# Shaping a minibinder for p-hydroxylaminobenzoate lyase

A loop tyrosine, with several arginines nearby, marks the site on our target, p-hydroxylaminobenzoate lyase. Facing it is a 73-residue minibinder with three helices. All structures and binding effects described here are computed, not measured.

The target sequence: MTTDLHPAAETLITTASEFLAEVADLSVPLPTPTLLTPSPLTNQTNTPRTPGTSLETHLNASYGPGNRYYERFKSLILHALQENEPWLASDALDGPKYRRSRLLAPSERTRYFSITTVYMESIPEYRGQYHLHPYGEINCVIPVTEGAELKGMNGWQGAGWTSPAAGTHHYPEVRGGALVALFFLPAGRISYAASPEMEQPVCV

The starting binder: QRRRRASQRRMQALYRELKAIVEAEFGPDDDEAHGMVEEMLAPVGVDADEAALERLRKRVLRRIEELKRRRAR

Predicted starting complex, target first:
Amino acid sequence: MTTDLHPAAETLITTASEFLAEVADLSVPLPTPTLLTPSPLTNQTNTPRTPGTSLETHLNASYGPGNRYYERFKSLILHALQENEPWLASDALDGPKYRRSRLLAPSERTRYFSITTVYMESIPEYRGQYHLHPYGEINCVIPVTEGAELKGMNGWQGAGWTSPAAGTHHYPEVRGGALVALFFLPAGRISYAASPEMEQPVCV
Amino acid sequence: QRRRRASQRRMQALYRELKAIVEAEFGPDDDEAHGMVEEMLAPVGVDADEAALERLRKRVLRRIEELKRRRAR
């Protein structure tokens, strides 16, 4: 244990490293197509272990509420909120209702995903800055208010996961109360150069 | 609506400035340096005022300097 890292944050990072090793694979996928998929247009979408709708569906089916990883993230984060632990979403830019903390930069430990928490409240709605996910995102949605939801590329998501594919762009939006998003970015990359007028990738 | 577009413009201007600094200091392909800046800008809401963005700018510049010192070692 170091003096700079809360033990709960270290446990969360260790849990995230195990989770990411289990569910994500940014290496070359095995080529075993059963049906012809469209030729690559913007990114590869035939791999179930890279960000996108297929991974999002899988995570919500197999890693949602009740799953040991989801419950561990939820327990650590909700306890940290209740106890005002300084590692959780401590950097307030728009007042106490819109806060974030970067827990870990990309490194081999997390297979080159960054790890960040963000706390957001809807009053009556919250919308962050428009952005693009160059390599996608894996995002654990943890309601603080029961029923709070985060807007993903496929609609509003409560307790569970979103995983925007590479090249997607959107406003991050929250409704129904407060939540924490625990999000993982490949190589820690995000772009603020996109605008709503730009086309979305074919696969989101 | 007008507030959101003004906030987005200020955010994009800050983004361009910080990216230019990172490119000058670390080159265009340094994912760690670029990703650090991009991640720190991620939670800024559409209603962030100029003072909030200036505070963020100073924090990001401090982190850039810390990274520069670490790598010069």

That tyrosine is the target's Y192. Each step makes one or two substitutions in the current lead, the best binder so far, and is judged against it.

## M11K + L41A

What's the likely effect of M11K + L41A? A large loss in binding is predicted. The binder's M11, in helix 1, lies against the target's Q129 and Y192, and its L41, in helix 2, also meets Y192. The variant has no reliable pose. Adding a charge and shortening a side chain may strip the ring of its nonpolar cover, though neither substitution is tested alone.

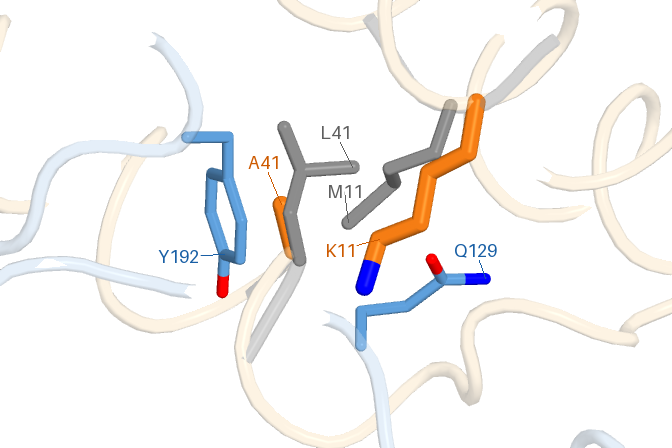
M11K + L41A overlaid on the earlier pose by target Q129 and Y192, with old side chains gray, new ones orange and target residues blue. Throughout, dashed lines are the polar contacts of just the one model drawn; some don't hold up in repeat predictions, and the text doesn't count them.

## Y15F + M36F

Does Y15F + M36F compromise binding? Yes, severely, according to the prediction. The binder's Y15, in helix 1, rests on the target's Y192 and A193, while M36, in helix 2, has no consistent partner on the target. The model cannot place the variant with confidence, and the contacts do not say whether the lost hydroxyl or the added ring is responsible.

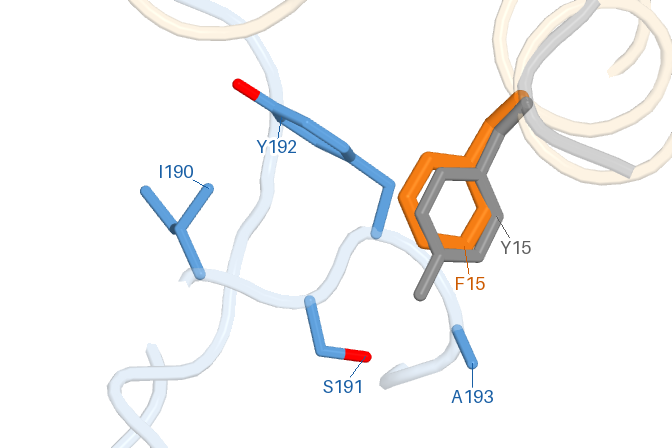
Y15F overlaid on the earlier pose, beside target I190, S191, Y192 and A193.

## E39A + M40V

How is the thermodynamic favourability of binding affected by E39A + M40V? It is predicted to drop sharply. In helix 2, E39 lies against the target's R102 and hydrogen-bonds through its backbone to R100, which the binder's M40 only grazes. No dependable pose remains. Removing an acid beside two arginines could be costly, as could putting a β-branched valine in a helix.

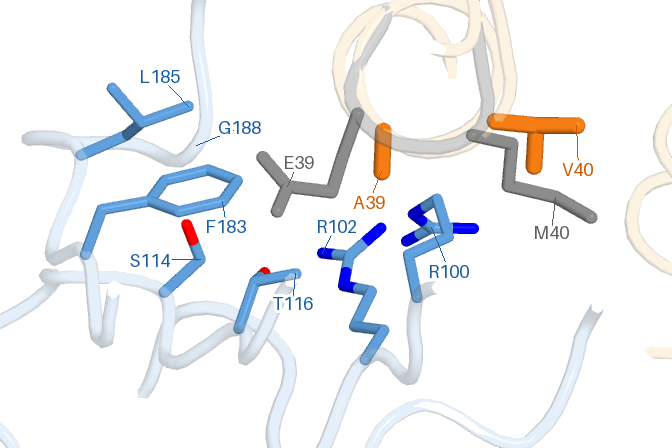
E39A + M40V overlaid on the earlier pose, near target R100, R102, S114 and T116.

## V46A

If we introduce V46A, should we expect the binder to improve? Yes, improvement is expected. In the loop after helix 2, valine touches the target's R127 and Q129 and makes a backbone hydrogen bond with R127. Alanine keeps both R127 contacts and trades Q129 for Y171, while the binder's Q12 gains a hydrogen bond to the backbone of target A193. The smaller side chain may let the loop settle better. This variant becomes the current lead.

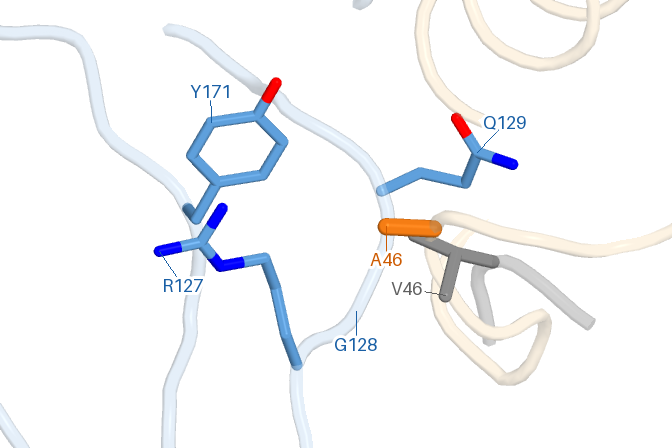
V46A beside target R127, G128, Q129 and Y171.

## L56K

What's the likely effect of L56K? A steep fall in predicted binding. L56, in helix 3, makes a hydrophobic contact with the target's L93, which lysine does not sustain. The binder shifts, and helix 1 loses its contacts with target Q129. A charged side chain seems a poor partner for leucine, and it might also disturb the binder's own packing.

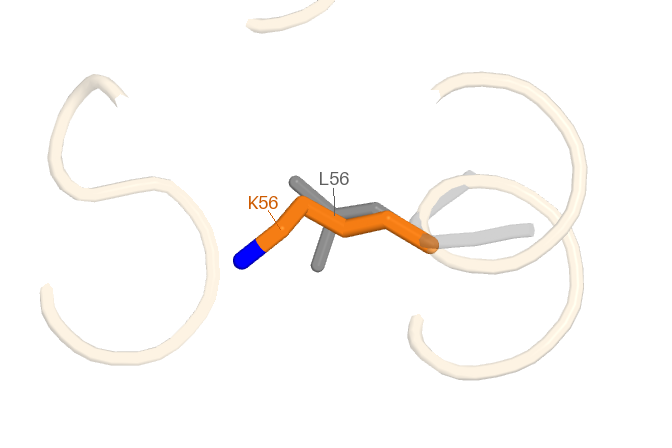
L56K, with the old binder overlaid on the new pose and no target residue near enough to draw.

## G35S + E38D

Does G35S + E38D compromise binding? No, it is predicted to strengthen it. In helix 2, G35 offers only a backbone hydrogen bond to the target's R102. Serine adds another hydrogen bond to R102 and nestles against target P106 and G188.

At position 38, the shorter aspartate still touches target R189 and I190 and bonds to the I190 backbone, but gives up glutamate's salt bridge with R189 and backbone bond to Y192. Serine's new contacts may outweigh those losses, although the two effects cannot be separated. Both substitutions enter the current lead.

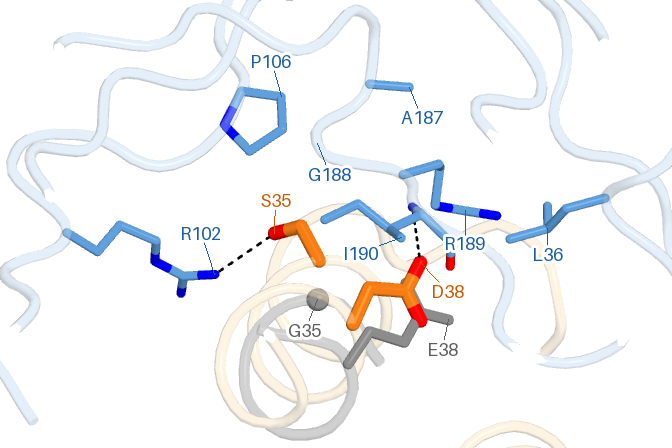
G35S + E38D among target R102, P106, G188, R189 and I190.

## D31I

How is the thermodynamic favourability of binding affected by D31I? It is essentially unaffected in the model. D31, in helix 2, forms a salt bridge with the target's R189, whereas isoleucine leans on target P106, Y112 and A187. Nonpolar contact appears to repay the lost charge pairing. The current lead keeps D31.

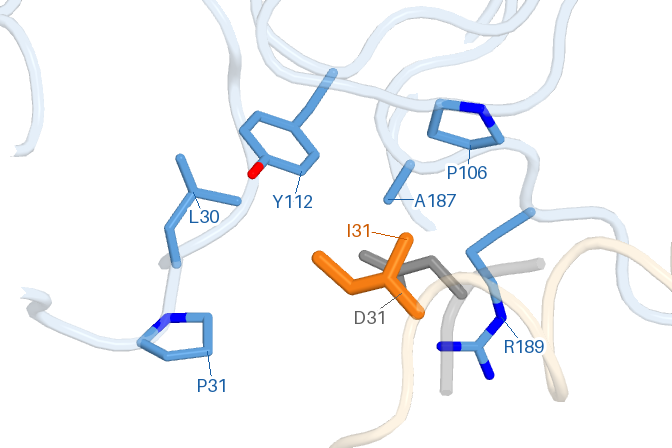
D31I near target P106, Y112, A187 and R189.

## V44P

If we introduce V44P, should we expect the binder to improve? No, expect a large decline. The binder's loop residue V44 touches the target's Q129, and their backbones share a hydrogen bond. Proline keeps the touch but loses the bond, and the pose moves, breaking the salt bridge from binder R5 to target E197. Proline lacks an amide hydrogen and restricts the backbone, either of which could unsettle this loop.

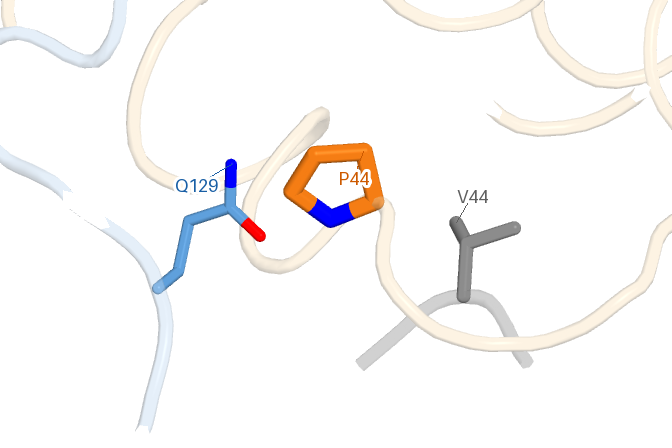
V44P beside target Q129, with the old binder overlaid on the new pose.

## E32Y

What's the likely effect of E32Y? A gain in binding is predicted. E32, in helix 2, merely brushes the target's R102 and A105. Tyrosine settles against A105, and the binder's R4 gains contact with target R127. A broad ring plausibly covers the alanine better than a flexible, charged side chain can. Y32 joins the current lead.

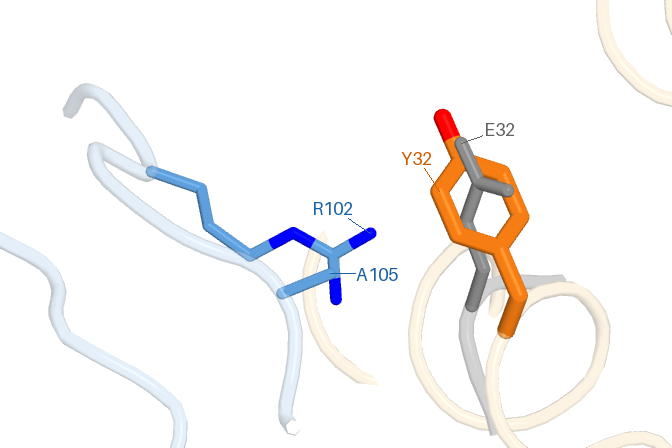
E32Y next to target R102 and A105.

## M36W + G45S

Does M36W + G45S compromise binding? Yes, binding is predicted to weaken. Tryptophan in helix 2 lies against the target's R102, which methionine hardly reaches. In the loop, G45 makes backbone hydrogen bonds to target Y126 and Q129, and serine keeps only the latter. The binder's A42 also loses its backbone bond to target Y192. These losses may outweigh the new packing, but neither substitution can be singled out.

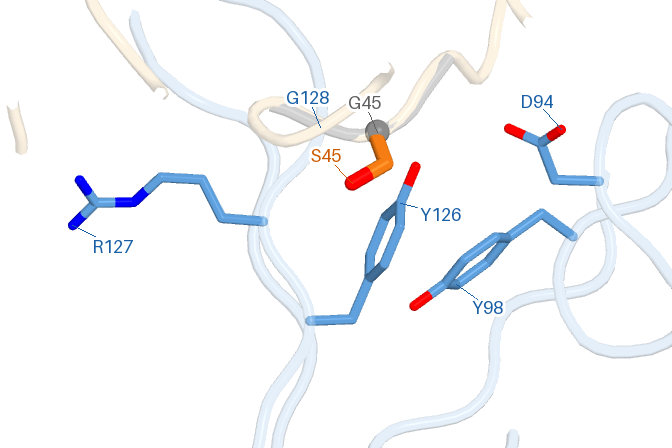
G45S near target Y98, Y126, R127 and G128.

## D38F + M40Q

How is the thermodynamic favourability of binding affected by D38F + M40Q? It goes far down in the prediction, and no trustworthy pose emerges. In helix 2, D38 hydrogen-bonds to the backbone of the target's I190, and the backbone of M40 bonds to target R100. Phenylalanine's side chain cannot replace the aspartate's bond and may crowd the loop, though glutamine could contribute too.

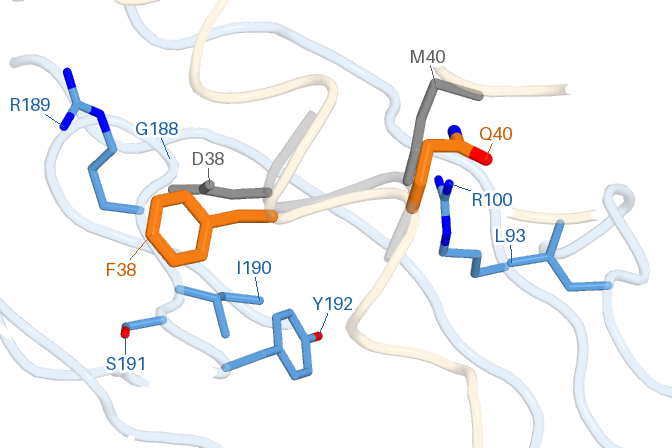
D38F + M40Q overlaid on the earlier pose, near target R100, R189, I190 and Y192.

## L41Y

If we introduce L41Y, should we expect the binder to improve? No, a large decline is expected. Like leucine, tyrosine at this helix 2 position touches the target's Y192. Yet the binder is displaced, and R4 and R5 in helix 1 lose their contacts with target R127 and E197. The space beside Y192 seems to fit leucine better than a larger ring with a polar tip.

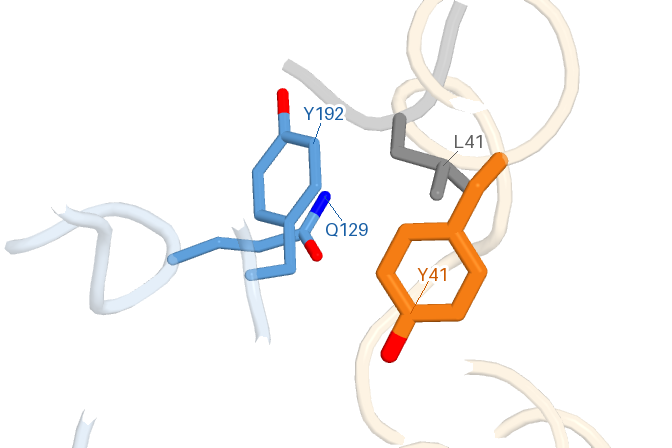
L41Y beside target Q129 and Y192.

## M11Y + L41V

What's the likely effect of M11Y + L41V? Binding is predicted to be much weaker. In helix 1, methionine's packing against the target's Q129 and Y192 gives way to a hydrogen bond from tyrosine to Q129. Valine in helix 2 still reaches Y192, but the pose shifts. Together with the earlier steps, this suggests that shape matters around Y192, although position 11 is never changed alone.

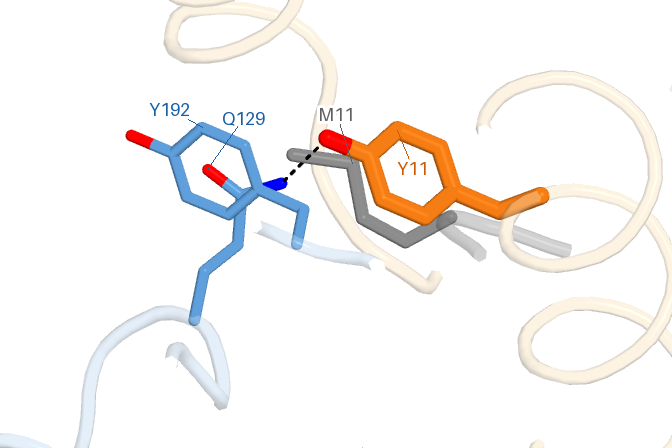
M11Y beside target Q129 and Y192.

## P43L + G45P

Does P43L + G45P compromise binding? It doesn't; binding is predicted to get stronger. At the end of helix 2, P43 touches the target's Y98 and R100, while leucine touches A92 and R100. In the loop, proline replaces glycine's hydrogen bond to target Y126 with packing on that residue and keeps the backbone bond to Q129. Added nonpolar contact or a stiffer loop may explain the gain.

The binder's D38 regains a backbone bond to target Y192. Its V44 loses the one to Q129, so that bond alone probably does not explain the V44P result. The current lead takes both substitutions.

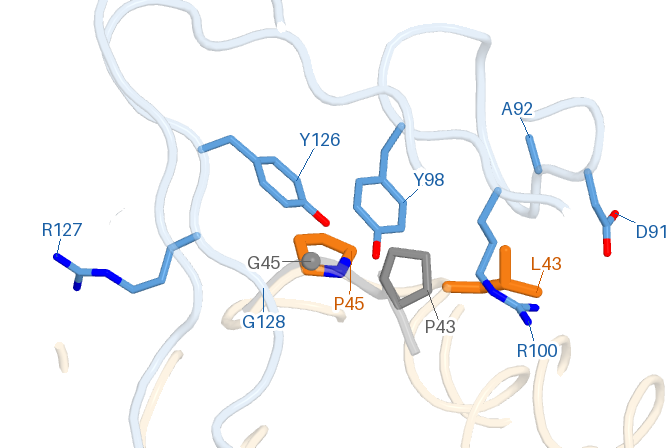
P43L + G45P near target A92, Y98, R100 and Y126.

## R16E + L43M

How is the thermodynamic favourability of binding affected by R16E + L43M? It is predicted to stay about level. Position 16, in helix 1, only skims the target's A193 with either charge. Methionine at 43 adds target D91 and L93 to leucine's partners, while the binder's Q12 loses its bond to the A193 backbone. Broader contact brings no net benefit here, and the current lead stands.

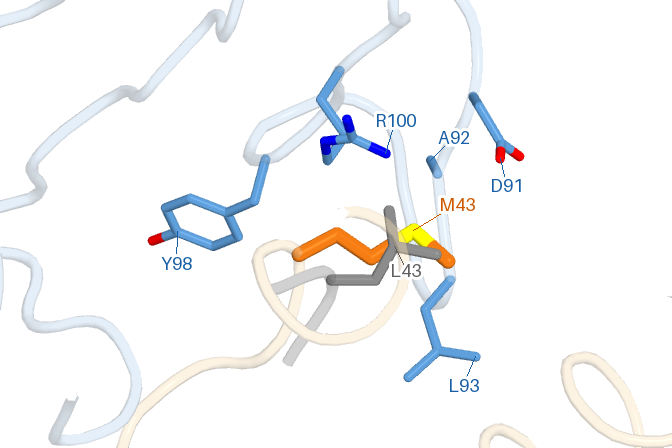
L43M among target D91, A92, L93, Y98 and R100.

## Y32K

If we introduce Y32K, should we expect the binder to improve? No, expect a steep decline. The helix 2 ring that rests on the target's A105 is gone, and the model finds no convincing pose. Since glutamate is tolerated here, losing the ring is probably only part of the cause. Lysine's positive charge may also be repelled by the target's nearby R102.

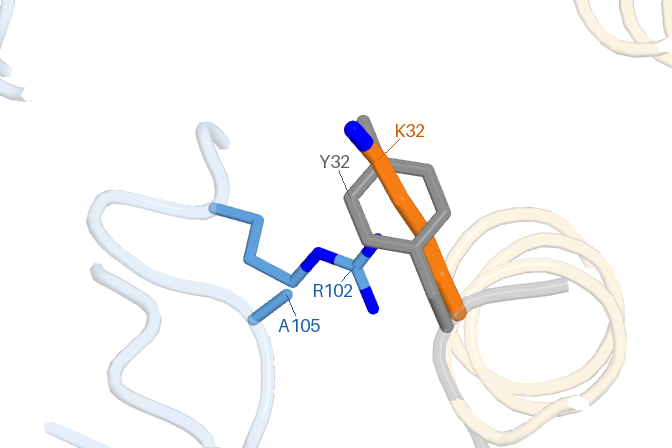
Y32K overlaid on the earlier pose, beside target R102 and A105.

## H34F

What's the likely effect of H34F? No real change is expected. Both rings lie against the target's R189 from helix 2. With phenylalanine, the binder's D31 loses its salt bridge to R189, while its D38 gains one and its E39 pairs with target R102. These exchanges seem to balance, and H34 stays.

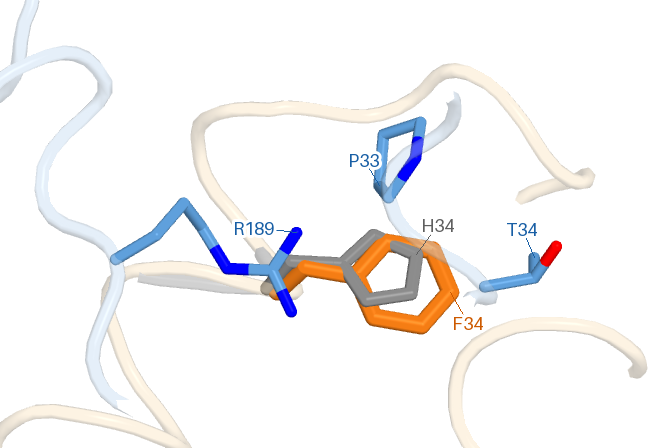
H34F near target P33, T34 and R189.

## What this target wants

The best design carries E32Y + G35S + E38D + P43L + G45P + V46A. It has a confidently modelled interface and is predicted to bind far better than the starting binder.

Its sequence: QRRRRASQRRMQALYRELKAIVEAEFGPDDDYAHSMVDEMLALVPADADEAALERLRKRVLRRIEELKRRRAR

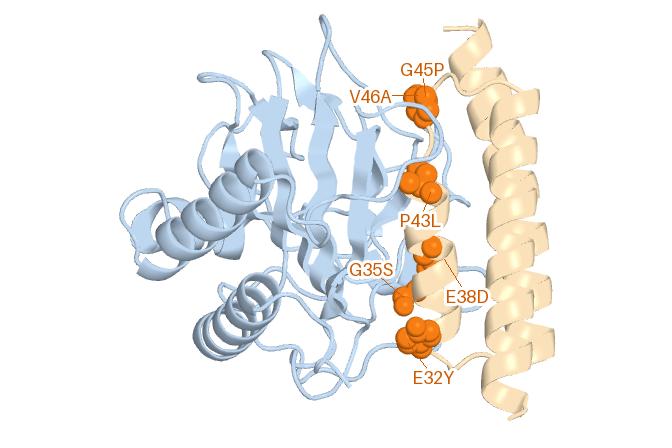
The final complex, with the target pale blue, the binder pale orange and side chains that differ from the start as orange spheres.

The predictions favor surrounding the target's Y192 with the binder's M11, Y15 and L41, with the most direct evidence for leucine at 41. Along the arginine-rich surface, they favor a ring at binder position 32 against target A105, a small hydrogen-bonding residue at 35 beside R102, and acids at 38 and 39, facing the I190 backbone and R100 respectively. At the end of helix 2 and in the loop, they favor leucine or methionine at 43, valine at 44, proline at 45 against target Y126, and a small alanine at 46. Binder positions 16, 31 and 34 appear more forgiving.

The models argue against lysine at 32 or 56, tyrosine at 41 and proline at 44. Rings at 36 or 38 and replacements at 11, 15, 39 or 40 also warrant caution, although these fare poorly only in paired substitutions and their individual costs remain unknown.